Substitutions in a minibinder against an HNH endonuclease

The target was an HNH endonuclease: MFAFLIQLFTSHSTAFEWSDGGRHAAGFQGRAGDCVVRAIAIAASKPYTTVYEDLREANASYAVNKKNRLARSLNARGASPRNGNHRDVFHDYILKQGFTWVPTMQVGQGCQVHLRADELPHGKLIVRLSKHLTAMIDGVIYDTHDPSRGGKRCVYGYYIKH

The starting design was an 87-residue minibinder: MKKYKLTQEEFSEVLLKVLDKVLELYDDDEKYKIESKEEAKKIIKIFAKYFDFKNNKKLKKSVLEQLEEEFELSEEAEKVLKNYFLK

Computed backbone of the complex, before any changes:
């Protein structure tokens, strides 16, 4: 009985390592609304400040070159990544870092992939969750908290670098 | 009859956008409990704004499954959501 229960619980758990992606060392202070910058810095092995400034520039370029609600918001509030990052911007940035997007949701099939090492490939991953991005490298989650909800957190897609 | 086809990428992005809108109802990005009929009805209104559920049982089922994955549903909220999405 204990062996069965232990196996059941361990089959749903994934290793977690605390990391802020270099945010504190780069001199950033205060509360972090920075999951996009953090996940990219960790998974792409890039300095936090480099990713931050790259996304600031990407936000600024989007605001100049697009005529939609997001562009108007960026023009009004400024291009700073500290106010969050929109998928229309960070998606293209991640692809330019050499990642490939793998969607995991299909109509009529529900959630097929969860945030668990045995359901995701090895490699450097940026994993898309509801309202969150997290880094997973060779089955280990790197984040400021464990977002996996005991291995039940649905994955909506992931970026993988070869 | 007009048929809608979503690519796998389009479905994921619309679903994520709608979940973001639901979480905006709560000042807590880690909100995971839906406790009342009124909350459930607000969530249905948000989803209906972005999805066309007419004649699409697979889409309704997918959305209900994601709500059950993302949230802990009270008995009252579950009844409201199932009544809408399973019919």

The site combined a hydrophobic patch, formed by target Met105, Val107 and Tyr156, with a basic flank that included Arg128, Lys131 and Arg149. Binder helices 1 and 3 lay across it. All structures and binding outcomes here were predicted by computer, and none was measured. Each trial altered the template, meaning the best design up to that point.

Trial 1. Changing binder Leu59 to Arg and Glu69 to Val was predicted to be damaging. In helix 3, Leu59 had rested on target Val107, while Glu69 had touched target Cys111 and hydrogen-bonded to His114. The variant could not be placed reliably. A charge beside the valine or the loss of the polar bond could have been responsible.

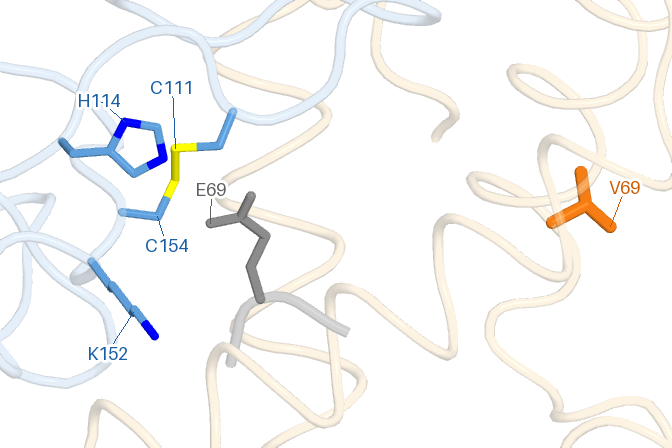
Binder Glu69 to Val, overlaid on the template's pose, with the old side chain gray, the new one orange and target Cys111, His114, Lys152 and Cys154 blue. Only one of the repeated predictions is pictured each time, with dashes for its possible hydrogen bonds; some don't hold up in repeat predictions, and the text doesn't count them.

Trial 2. Glu13 to Asn with Gln66 to Leu was predicted to be tolerated, without displacing the template. The salt bridge from position 13 to target Arg87 became a hydrogen bond. Leu66 lay against target Tyr156, whereas glutamine had hydrogen-bonded to it and touched Met105. New contacts, including a salt bridge from binder Asp28 to target Lys131, may have compensated.

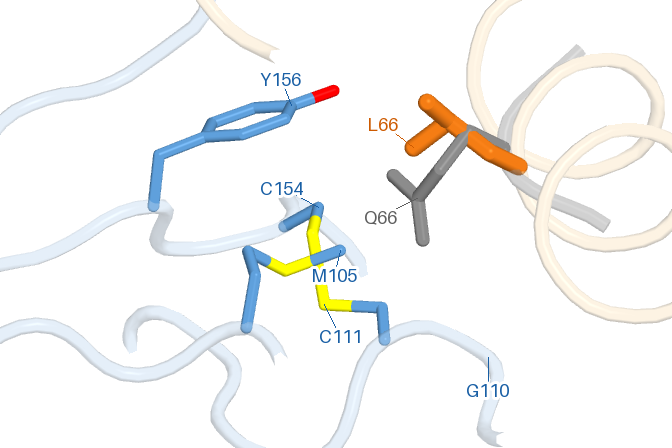
Binder Gln66 to Leu, with target Met105, Cys111 and Tyr156.

Trial 3. Lys58 to Glu and Glu65 to Lys were predicted to stabilize the complex greatly, and both entered the template. Lys58 had only grazed target Val107 and Gly108, and Glu58 made no lasting contact. Lys65 lay along target Gln109 and Gly110, replacing a hydrogen bond to the Gly110 backbone. Binder Tyr4 and Gln8 gained contacts with the same loop, while Glu13 and Leu59 lost their target partners. Better seating on this loop may explain the gain, but neither substitution was tested alone.

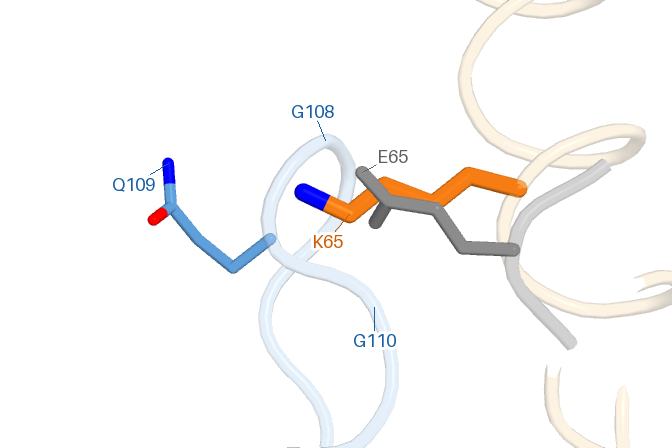
Binder Glu65 to Lys, with target Gly108, Gln109 and Gly110.

Trial 4. Leu16 to Asp together with Glu70 to Trp was predicted to be severely damaging. Leu16 had nestled against target Trp101, Arg128 and Tyr156. Glu70 had hydrogen-bonded to target Ser130 and Tyr156 and paired with Arg149. No dependable binding mode emerged, plausibly because a charge now occupied a hydrophobic contact and a bulky ring interrupted a polar network.

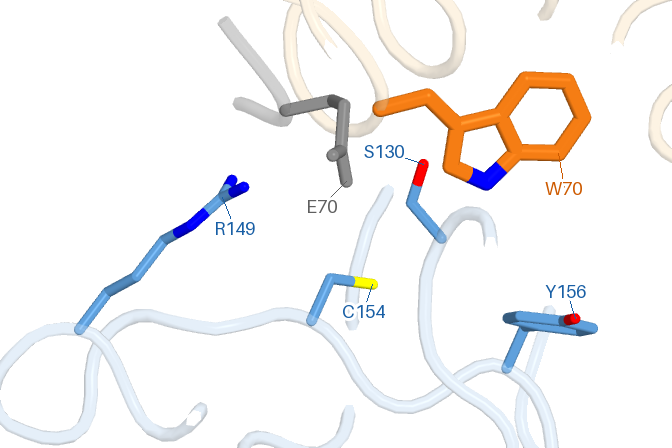
Binder Glu70 to Trp, with target Ser130, Arg149 and Tyr156.

Trial 5. Replacing Leu23 with Tyr and Glu30 with Ala was predicted to be neutral, so the template stayed. Tyr23 kept leucine's contacts with target Ser130 and Lys131 and added a hydrogen bond to Arg149. Ala30 gave up a hydrogen bond to target His145 and a salt bridge to Arg153. Gain and loss may have cancelled.

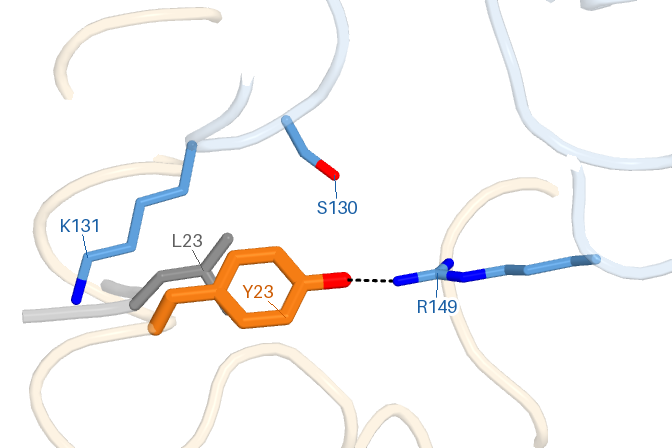
Binder Leu23 to Tyr, with target Ser130, Lys131 and Arg149.

Trial 6. Tyr4 to Ile with Asp20 to Gln was predicted to destabilize the complex. Ile4 lost the ring's contacts with target Val107 and Gly108. Asp20 had formed a salt bridge with target Arg128 and a hydrogen bond to the Lys131 backbone, whereas neutral Gln20 merely brushed Lys131. Losing the carboxylate was a likely cost, though either change could have contributed.

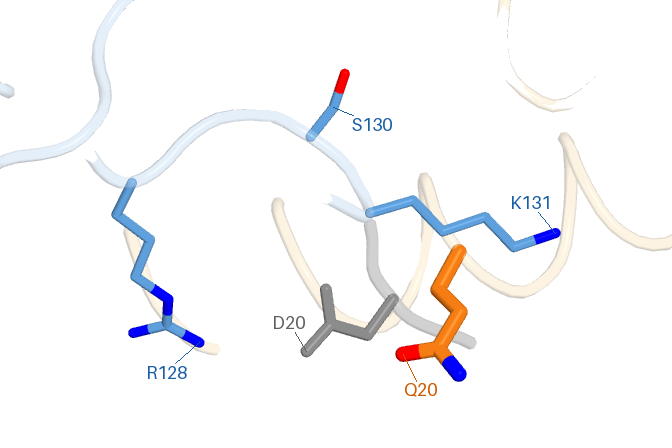
Binder Asp20 to Gln, with target Arg128, Ser130 and Lys131.

Trial 7. Glu13 to Thr and Glu75 to Lys were predicted to be advantageous and were carried forward. Neither position, in helices 1 and 4 respectively, held a steady target contact before or after. Binder Gln8 gained a hydrogen bond to the backbone of target Met105, but the contacts offered no direct explanation.

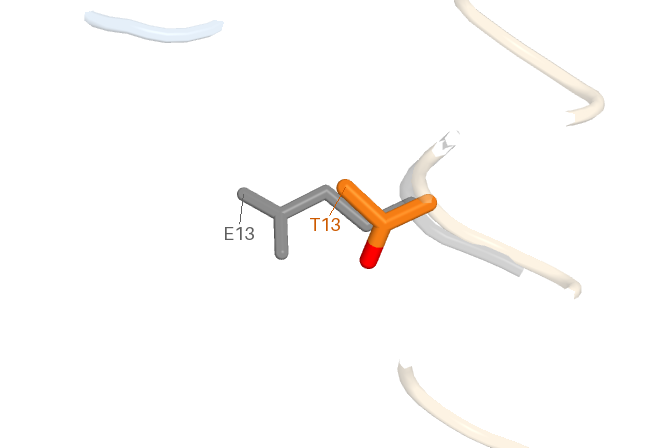
Binder Glu13 to Thr, with no target residue near enough to draw.

Trial 8. For Lys21 to Glu with Glu30 to Lys, the prediction was strong destabilization. Lys21 had not engaged the target, but Glu30, in a binder loop, had bonded to target His145 and Arg153. The variant found no convincing orientation. Since alanine had been tolerated at position 30 in trial 5, repulsion between lysine and the basic flank seemed a likelier cause than the lost bonds alone.

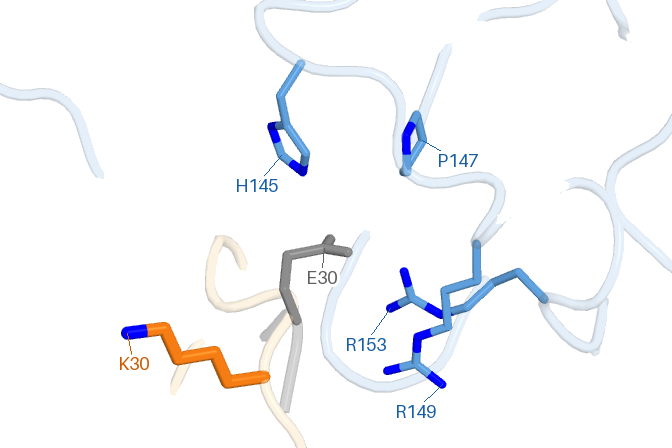
Binder Glu30 to Lys, with target His145, Arg149 and Arg153.

Trial 9. Leu16 to Ile with Asp27 to Gly was predicted to be tolerated, but brought no clear gain and was not kept. Ile16 preserved the contacts with target Arg128 and Tyr156 and added Ser130, as suited a hydrophobic residue of the same size. Gly27 made a backbone hydrogen bond to target Lys131 where aspartate had had no partner. Elsewhere, binder Tyr4 left the target loop.

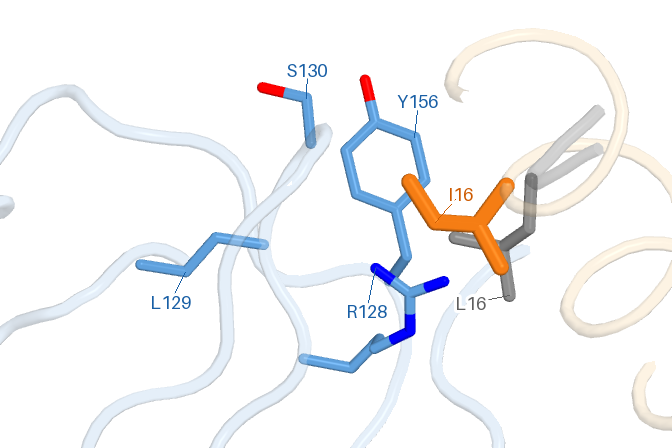
Binder Leu16 to Ile, with target Arg128, Ser130 and Tyr156.

Trial 10. Combining Leu16 to Asp with Glu30 to Lys was predicted to be highly damaging. Leu16 had covered target Arg128 and Tyr156, and Glu30 had paired with target Arg153. No trustworthy complex was obtained. Burial of a carboxylate and charge repulsion were again plausible, but their effects could not be separated.

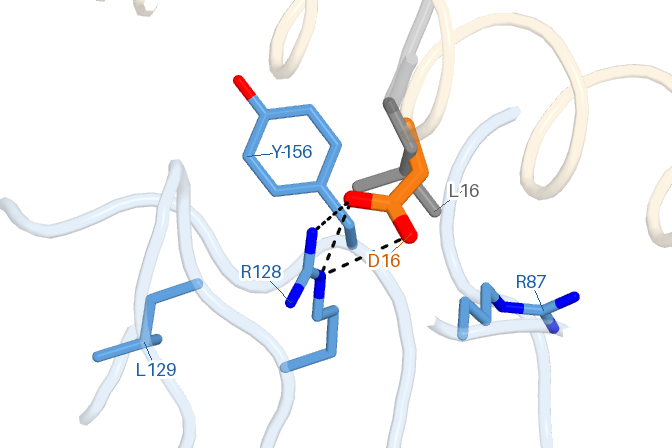
Binder Leu16 to Asp, with target Arg87, Arg128 and Tyr156.

Trial 11. Gln66 to Met and Glu70 to Asp were predicted to destabilize the complex. Met66 stayed on target Met105 and exchanged Gly110 for Tyr156. Asp70 retained the bonds to target Ser130, Tyr156 and Arg149, so local contacts did not explain the decline. The shorter acid may have pulled the binder out of position, since Asp20 lost its hydrogen bond to target Lys131.

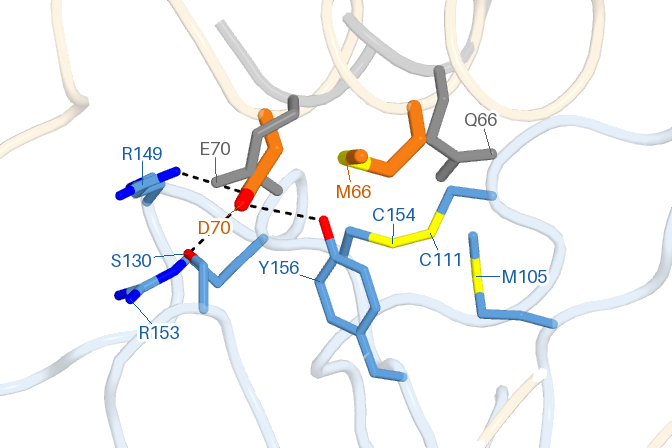
Binder Glu70 to Asp and Gln66 to Met, with target Met105, Ser130, Arg149 and Tyr156.

Trial 12. Leu6 to Phe with Phe11 to Met left predicted stability about the same, and the template was retained. Position 6 stayed clear of the target, while Met11 took over the ring's contact with target Val107. A flexible hydrophobic side chain apparently sufficed there.

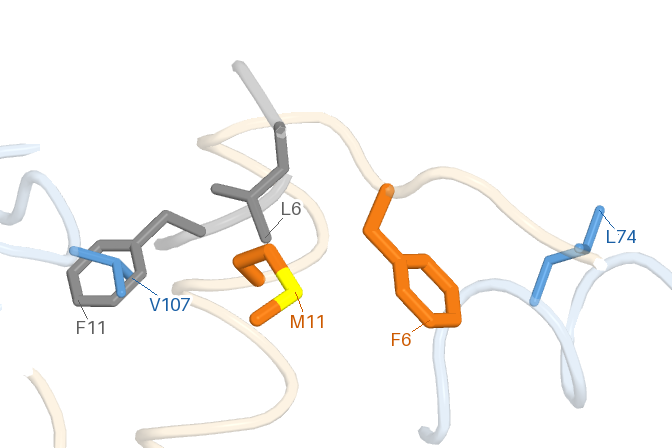
Binder Phe11 to Met and Leu6 to Phe, with target Leu74 and Val107.

Trial 13. Leu16 to Glu and Asp20 to Trp were predicted to destabilize the complex severely. Both original residues had met target Arg128, leucine through packing and aspartate through charge. The variant's placement was too uncertain to read. An acid at position 16 apparently could not replace the one removed a helical turn away, and tryptophan may also have crowded the site.

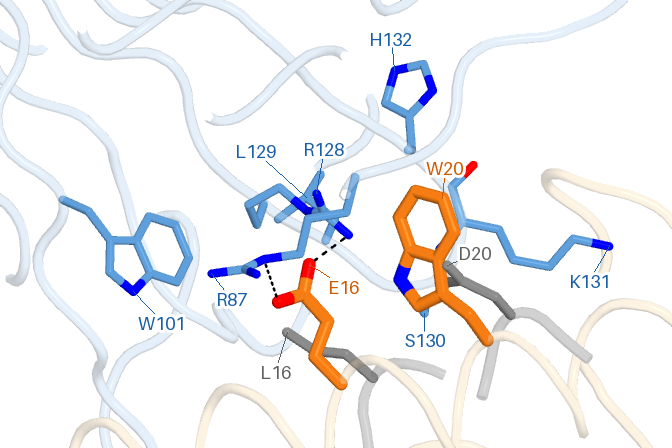
Binder Asp20 to Trp and Leu16 to Glu, with target Trp101, Arg128 and Lys131.

Trial 14. Leu16 to Ile, this time with Lys21 to Glu, was predicted to be advantageous and gave a new template. Ile16 kept target Arg128 and Tyr156 and also reached Trp101, to which binder Glu9 gained a hydrogen bond. Position 21 still made no steady contact. Because Ile16 had brought no gain alongside Gly27, Glu21 may have helped through long-range attraction to the basic flank. Its acceptance also pointed to Lys30 as the liability in trial 8.

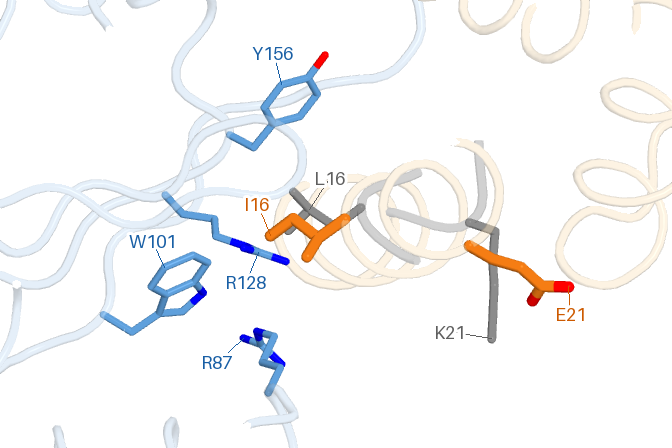
Binder Leu16 to Ile and Lys21 to Glu, with target Arg87, Trp101, Arg128 and Tyr156.

Trial 15. Asp20 to Glu with Asp29 to Ala was predicted to be very damaging. Glu20 kept the salt bridge to target Arg128 but lost the hydrogen bond to the Lys131 backbone, suggesting that length mattered as well as charge. Asp29 had only skimmed target His132 and Arg153, and Ala29 had no lasting contact, although removing a charge there may have added to the cost.

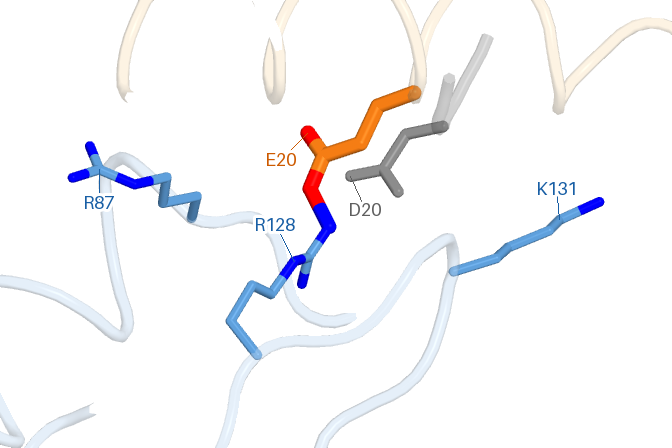
Binder Asp20 to Glu, with target Arg87, Arg128 and Lys131.

Trial 16. With Ile16 to Val and Asp20 to Leu, the complex was predicted to be greatly destabilized. No reliable arrangement was found. Valine offered less surface to target Trp101, Arg128 and Tyr156, and leucine's side chain could make neither of aspartate's polar bonds. The latter loss fitted the other results at position 20, though valine's share remained unknown.

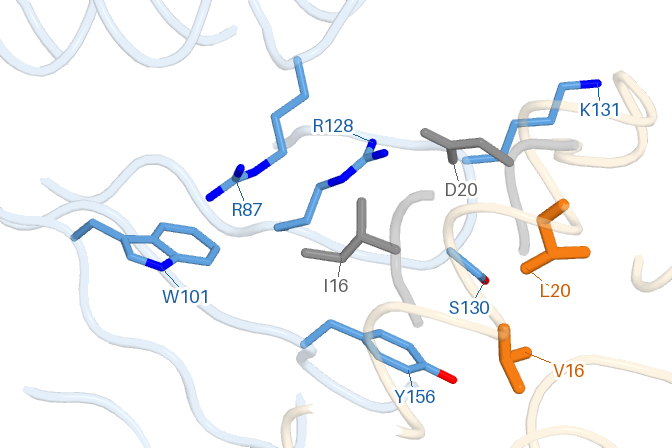
Binder Ile16 to Val and Asp20 to Leu, overlaid on the template's pose, with target Trp101, Arg128, Lys131 and Tyr156.

The best design was the template from trial 14: MKKYKLTQEEFSTVLIKVLDEVLELYDDDEKYKIESKEEAKKIIKIFAKYFDFKNNKELKKSVLKQLEEEFELSKEAEKVLKNYFLK

It carried Glu13 to Thr, Leu16 to Ile, Lys21 to Glu, Lys58 to Glu, Glu65 to Lys and Glu75 to Lys. Its interface was modelled with confidence, and its predicted binding was far better than at the start.

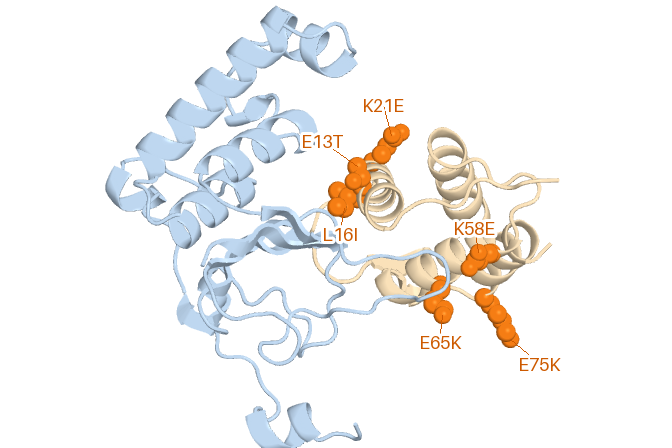
The final complex, with the target pale blue, the binder pale orange and side chains that differ from the start as orange spheres.

The predictions favored a hydrophobic face on binder helix 1, with Phe11, Leu15, Ile16 and Leu19 covering target Trp101, Met105, Val107 and Tyr156. Methionine also served at position 11, and leucine at 16. Binder Gln8, Ser12, Ser62 and Gln66 lined the target loop with polar side chains, and Glu58 with Lys65 was preferred to the reverse arrangement. Two acids anchored the binder to the basic flank: Asp20 at target Arg128 and Lys131, and Glu70 at target Ser130, Arg149 and Tyr156.

Although substitutions always came in pairs, the predictions argued most consistently against an acid at binder position 16, lysine at 30 and every replacement tried for Asp20, even glutamate. Both variants that altered Glu70 also fared worse. The favored binder kept its central contact hydrophobic and met the target's arginines with acids of matching reach.